The starting design is a 124-residue nanobody with no reliably predicted position on its target, an Hsp20/alpha crystallin family protein from a Chloroflexota bacterium. All structures and outcomes here are computed, and none has been tested experimentally.

Target sequence: MLLRSNRLFSFTQYVAWQPPTDVYETEDGLVVQVEIAGMRDGDLQVSLEDRLLVISGVRDDPAAERRAYHQMEIRSGEFRIELEIPIPVDARGIEAQYEDGFLRVILKRPVVVRVALSESE

Starting nanobody: QVQLQESGGGLVQAGGSLRLSCAASGRTFSIAAMGWFRQAPGKEREFVATVQWSVNLGVYADFVKGRFTLSRDNAKNMVYLQMNSLKPEDTAVYYCGAARSPSYSSSYGAYDYWGQGTQVTVSS

A model of the two together, with the target as the first chain:
Amino acid sequence: MLLRSNRLFSFTQYVAWQPPTDVYETEDGLVVQVEIAGMRDGDLQVSLEDRLLVISGVRDDPAAERRAYHQMEIRSGEFRIELEIPIPVDARGIEAQYEDGFLRVILKRPVVVRVALSESE
Amino acid sequence: QVQLQESGGGLVQAGGSLRLSCAASGRTFSIAAMGWFRQAPGKEREFVATVQWSVNLGVYADFVKGRFTLSRDNAKNMVYLQMNSLKPEDTAVYYCGAARSPSYSSSYGAYDYWGQGTQVTVSS
């Protein structure tokens, strides 16, 4: 299973926490969707080199006036996701969107070709 | 209207480093991506690196091979290009561009605004 395989590999390399993440295919390519609320412009970092997608950042915890927790499950601090992309993608067509607490990284299939004969001129 | 101003170019020996800066001013809220392109004499303008603004997504041309690093300061609307291990073939005018859409931000045709350029010369 792609997710299980990637998580097993990535788990041995991660020190930071890992947000919930889905990876799914669309007609145009692959989408990586991360549930990561509370991020501001520029707080998320996304990179793709070859087939390694890295998503990282720091989610702050504004804990200044807390005395004690009675339950503590919301993760904070440094997070990192490393995924080996299972299909060929056009790195120059990669896009990312952050909206409603979700990061969506969109990886498009390579432009097939052939188009180059009449349109590249 | 967005205005872009590059700085940091100059003469450096092969193997050296330079840091280019690009400052954006004007209607900067509309910028979705900023990038660097370069043009050597007699050649076409070619993509170097770009960053999509809201999520710090960086894309680099293959010839960079880890030698250049993009960074940015959103509060100042600044993008930086740290260029290390420079080679004579990196000699060119480096242009900063800004795009209102993140789509195809590695293509020069996607950019709506350009700076005047800054000369980088790498001597052997």

Numbering runs sequentially along each chain, without an antibody scheme. Each trial makes swaps in the best nanobody so far, called the parent sequence.

Trial 1 makes the swap S54F in CDR2, where Ser54 has no assignable contacts. The variant is predicted to be by far the stronger binder and becomes the parent sequence. Phe54 rests against target Arg40, Asp41 and Tyr98, with a backbone hydrogen bond to Gly42. Its ring probably supplies a packing surface that serine lacks.

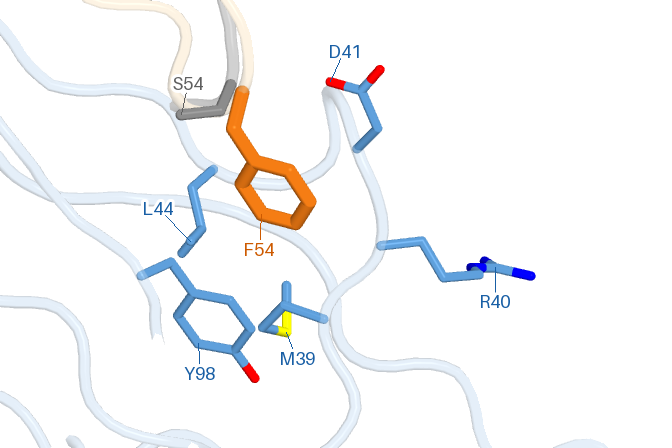
S54F beside target Arg40, Asp41 and Tyr98, with the old side chain gray, the new one orange and target residues blue. Here and below, any dashes link polar atoms that lie close in one sampled model; the description keeps to bonds found in a majority of the models.

Trial 2 tries S106L in CDR3. Ser106 lies against target Arg92 and hydrogen bonds to its backbone. According to the prediction, the variant binds far worse. It has no dependable placement, perhaps because leucine lacks serine's small hydrogen-bonding hydroxyl.

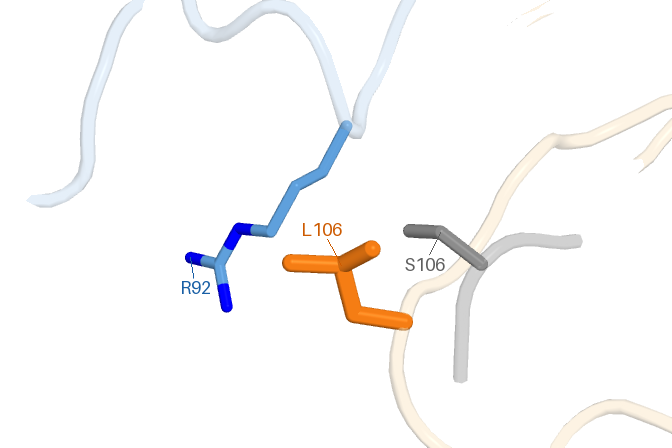
S106L beside target Arg92.

Trial 3 pairs P102V with S106D. Pro102 grazes target Glu95, while Ser106 bonds to Arg92. The calculation suggests much poorer binding. No clear complex emerges, so a negative charge near the arginine seems no substitute for serine, though P102V may share the blame.

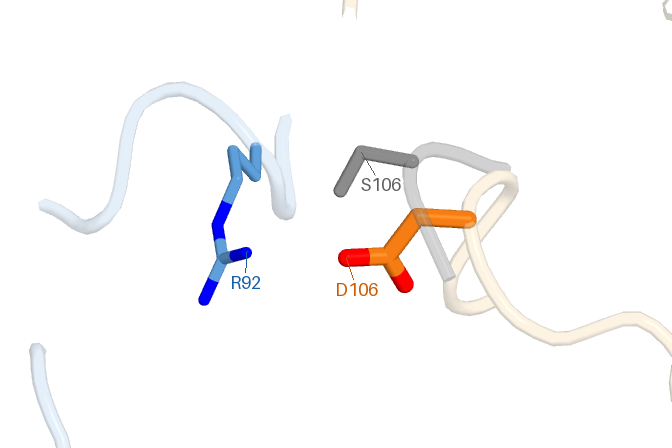
S106D beside target Arg92.

Trial 4 combines F54W and Y104R. Phe54 meets target Arg40, Asp41 and Tyr98, and Tyr104 in CDR3 brushes target Lys108. With both swaps in, predicted affinity is lower. Trp54 keeps the backbone bond but packs only against Asp41, and Arg104 just reaches target Glu95. The larger ring may fit less well.

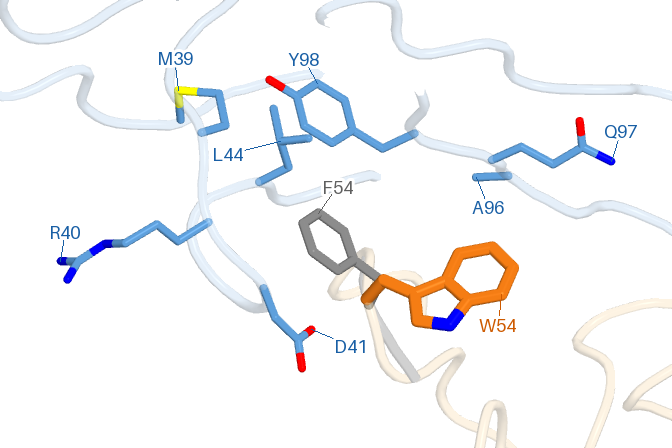
F54W among target Arg40, Asp41 and Tyr98.

Trial 5 makes F54S, G58I and Y108P. Phe54 occupies its patch by target Tyr98, Gly58 skims target Val46, and binder Tyr108 has no lasting contact. The variant is modelled as the weaker binder. The nanobody shifts: Ser54 only grazes Asp41, Ile58 and Pro108 hold nothing steadily, and binder Asn56 loses contacts with Gly42, Leu44 and Gln45. Removing the ring is a plausible cause.

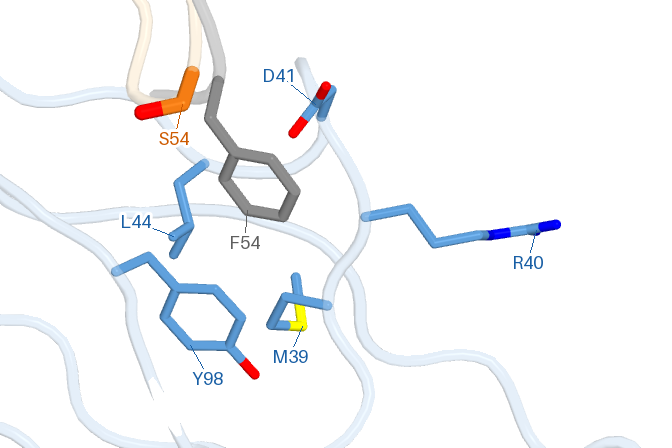
F54S among target Arg40, Asp41 and Tyr98.

Trial 6 joins Y104L and S106L, changing the residues beside target Lys108 and Arg92. The prediction has it binding far worse than the parent sequence. Its placement is uncertain, as with S106L alone, so that swap may be explanation enough.

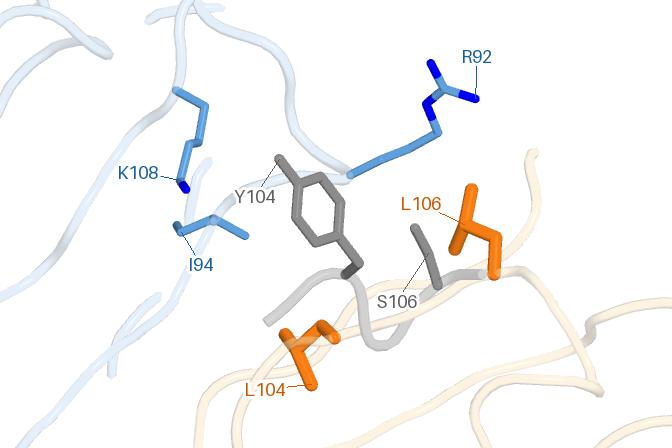
S106L and Y104L with target Arg92, Ile94 and Lys108.

Trial 7 makes F54V, N56Y and Y104D. Phe54 and Tyr104 sit as before, while Asn56 leans on target Gln45 and bonds to the backbone of Gly42, Leu44 and Val46. The calculation suggests essentially unchanged binding, and the parent sequence stays. Val54 packs only against Asp41, Tyr56 lacks the Gly42 bond, and binder Arg72 loses its salt bridge to Asp41. A new salt bridge from Asp104 to target Lys108 may offset these losses.

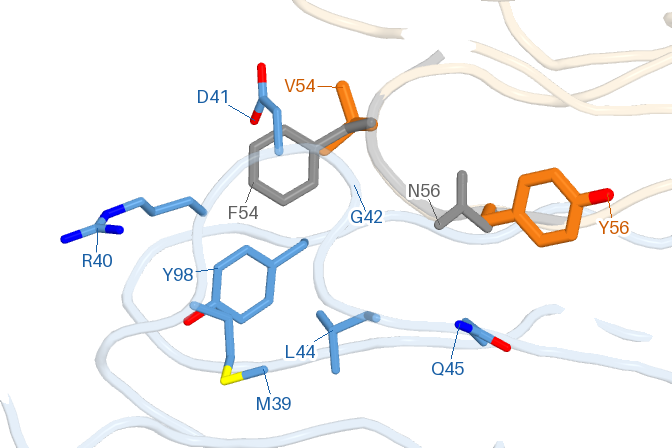
F54V and N56Y with target Asp41, Gly42, Gln45 and Tyr98.

Trial 8 brings G58I, P102T and S103K. Gly58 skims target Val46, Pro102 grazes Glu95, and Ser103 hydrogen bonds to that glutamate. Once they are in, predicted affinity is far higher, and this becomes the parent sequence. Thr102 hydrogen bonds to Glu95, Lys103 lies against it, and Ile58 hardly meets Val46. In CDR2, bonds to target Gly42 give way to a backbone bond between binder Val55 and Val46, and Phe54 takes over from Val55 against Leu44. A hydroxyl and a positive charge plausibly suit acidic Glu95, but no swap is isolated.

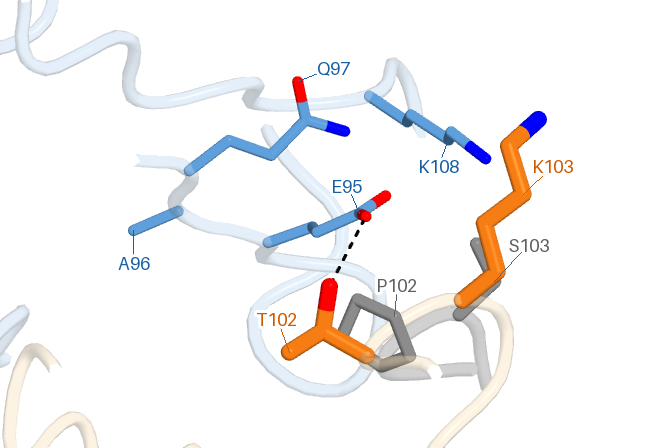
P102T and S103K with target Glu95, Ala96 and Gln97.

Trial 9 makes L57F, I58L and Y104R. Leu57 in CDR2 nestles against target Val46, Ile94 and Glu95, Ile58 brushes Val46, and Tyr104 now has no steady partner. The variant is expected to be much the weaker binder. Phe57 trades Glu95 for target Ser47 and Ala91, while Leu58 and Arg104 engage nothing consistently. The ring may be a poorer shape for this site.

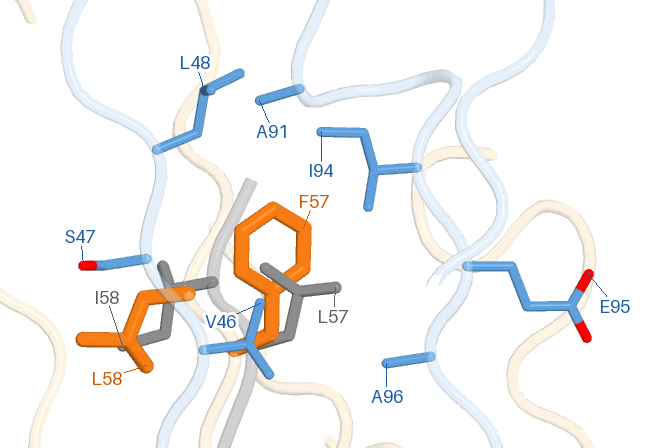
L57F and I58L with target Val46, Ser47, Ala91 and Ile94.

Trial 10 tests V55F. Val55 touches target Ala96 and pairs its backbone with Val46. By the prediction, the variant binds far worse. It settles into no reliable position, leaving no contacts to explain why.

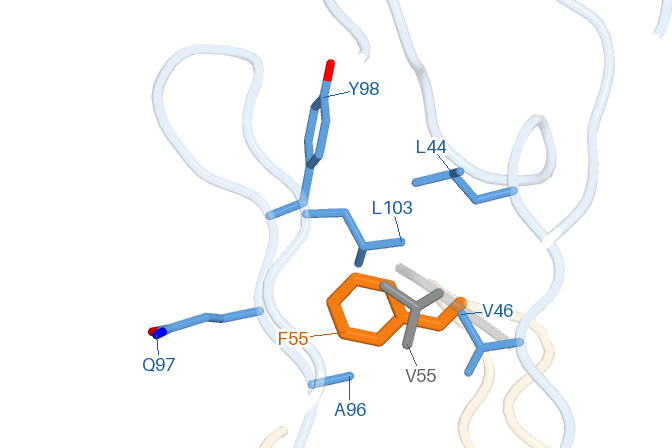
V55F among target Leu44, Val46, Ala96 and Tyr98.

Trial 11 isolates L57F, at the leucine against target Val46, Ile94 and Glu95. Modelling suggests much poorer binding. Phe57 again gains target Ser47 and loses Glu95, which supports the idea that a branched aliphatic side chain fits better than a flat ring.

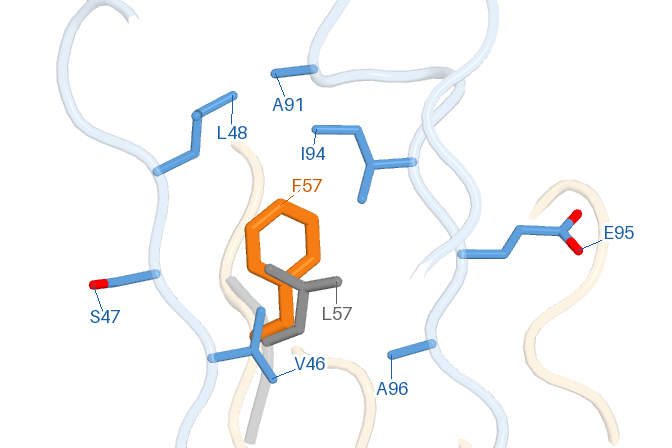
L57F among target Val46, Ser47, Ile94 and Glu95.

Trial 12 couples V55F with Y108P. Val55 contacts target Val46 and Ala96, and binder Tyr108 has no stable contact. With these swaps, computed affinity is far lower. As with V55F alone, the complex is too uncertain to reveal a cause.

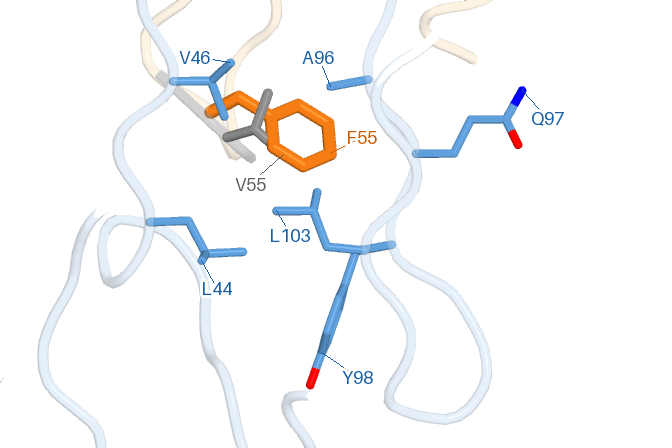
V55F near target Val46, Ala96 and Leu103.

Trial 13 makes F54H and K103Q. Phe54 now covers target Met39, Arg40, Asp41, Leu44 and Tyr98, and Lys103 rests on target Glu95. The variant is the weaker binder in the prediction. His54 hydrogen bonds to Asp41 but leaves the other four, Gln103 scarcely reaches Glu95, and binder Arg72 loses its salt bridge. One polar bond apparently cannot repay these losses.

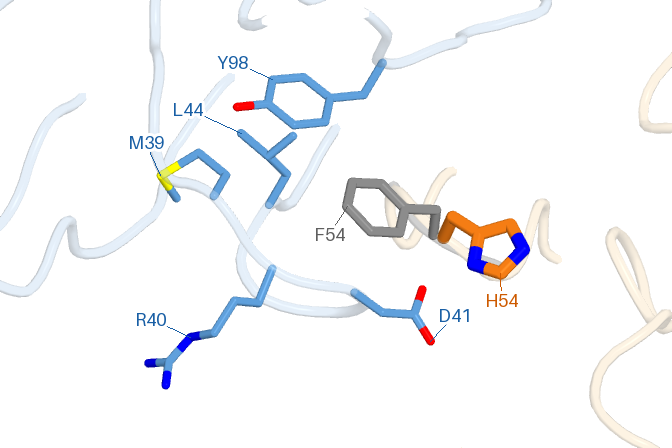
F54H among target Met39, Asp41, Leu44 and Tyr98.

Trial 14 tries F54L alone, on that same patch. The variant is predicted to bind far worse than the parent sequence. Leu54 retains only target Asp41, suggesting that hydrophobicity is insufficient without the phenyl ring's reach and shape.

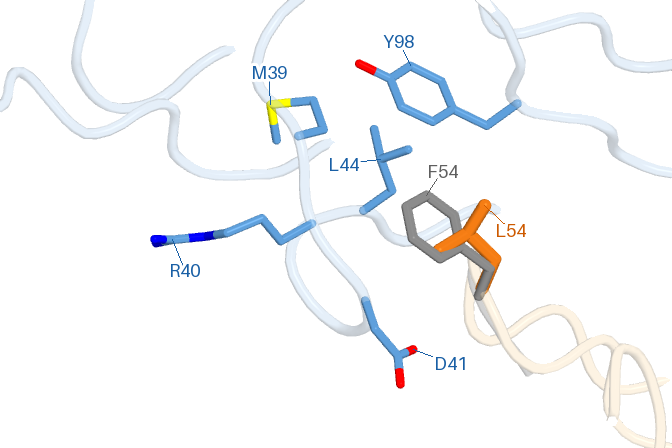
F54L among target Met39, Asp41, Leu44 and Tyr98.

Trial 15 pairs F54W with T102R, changing that ring and the threonine bonded to target Glu95. The calculation points to much poorer binding. No trustworthy placement remains. Both replacements are bulkier and might crowd the interface, but their effects cannot be separated.

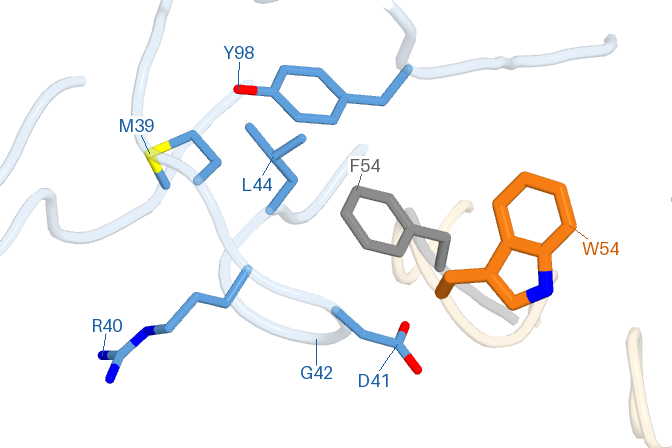
F54W near target Met39, Asp41, Gly42 and Tyr98.

Trial 16 combines V55F and Y104N. Val55 contacts target Val46 and Ala96, while Tyr104 has no steady partner. Once both are in, predicted affinity is higher, and the variant becomes the parent sequence. Phe55 keeps the backbone bond and spreads across a largely hydrophobic target surface of Leu44, Val46, Ala96, Gln97, Tyr98 and Leu103. Binder Thr102 gains a bond to the Ala96 backbone, and binder Phe47 and Ser106 pack against Arg92. Since V55F alone fares badly, its benefit seems to depend on Y104N. Asn104 merely brushes target Lys108, so its contacts do not explain the dependence.

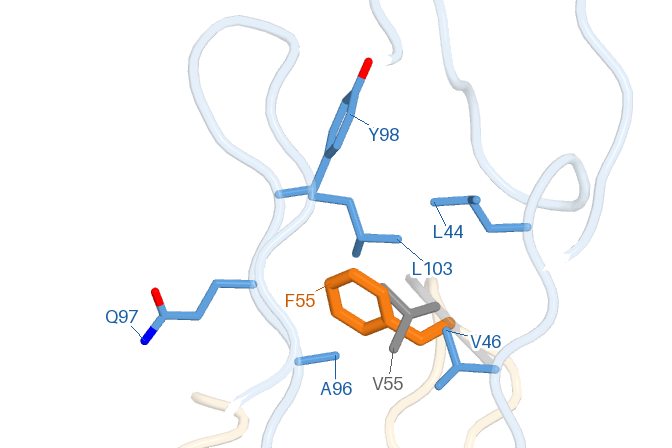
V55F among target Leu44, Val46, Tyr98 and Leu103.

Trial 17 makes N56E and K103E. Asn56 hydrogen bonds to target Gln45, and Lys103 lies against target Glu95. The variant is computed to be far the weaker binder. It has no well-defined position. Repulsion between binder Glu103 and Glu95 is plausible, as is disruption of the Gln45 bonds.

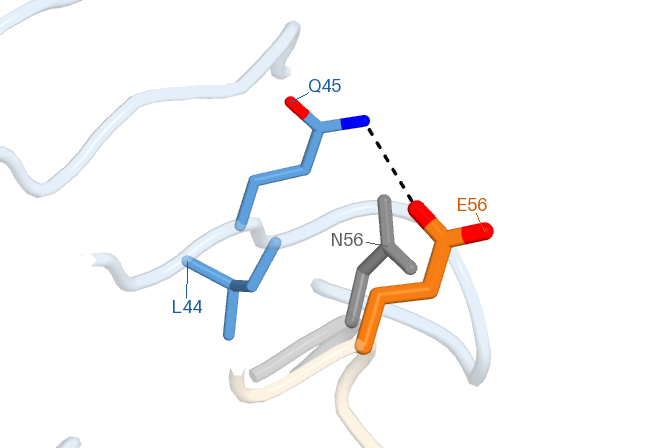
N56E beside target Leu44 and Gln45.

Trial 18 applies F54S and F55V to the neighboring rings, which both touch target Leu44 and Tyr98. According to the prediction, the variant binds far worse. Ser54 makes only a backbone bond to target Gly42, and Val55 contacts only target Val46, Ala96 and Leu103. The reduced packing probably accounts for the drop.

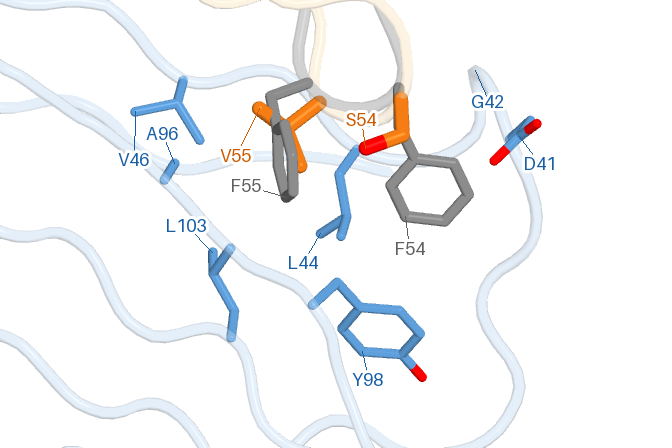
F54S and F55V with target Gly42, Leu44, Val46 and Tyr98.

The best design overall comes from trial 16. It carries S54F, V55F, G58I, P102T, S103K and Y104N, has a confidently modelled interface, and is predicted to bind far better than the start.

Final nanobody: QVQLQESGGGLVQAGGSLRLSCAASGRTFSIAAMGWFRQAPGKEREFVATVQWFFNLIVYADFVKGRFTLSRDNAKNMVYLQMNSLKPEDTAVYYCGAARSTKNSSSYGAYDYWGQGTQVTVSS

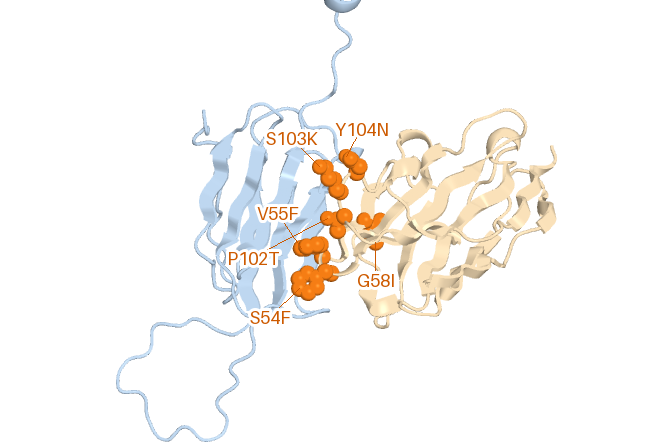
The final complex, with the target pale blue, the binder pale orange and side chains that differ from the start as orange spheres.

Against this target, the predictions favor a hydrophobic CDR2 with polar contacts around it. Binder Phe54 covers the patch around target Asp41 and Tyr98, Phe55 covers the adjoining strand surface when Asn104 accompanies it, and Leu57 fits against target Val46 and Ile94. Hydrogen bonds run from binder Gln52 to the backbone of Ile94 and Ala96, and from binder Asn56 to Gln45. In CDR3, the predictions favor Thr102 and a positive Lys103 beside target Glu95, and a small, hydrogen-bonding Ser106 at target Arg92, which binder Phe47 and Val59 also contact.

They disfavor phenylalanine at binder position 57, leucine at 106, paired acidic residues at 56 and 103, and Phe55 while Tyr104 remains. Phe54 is best kept, since no variant that replaces it improves predicted binding.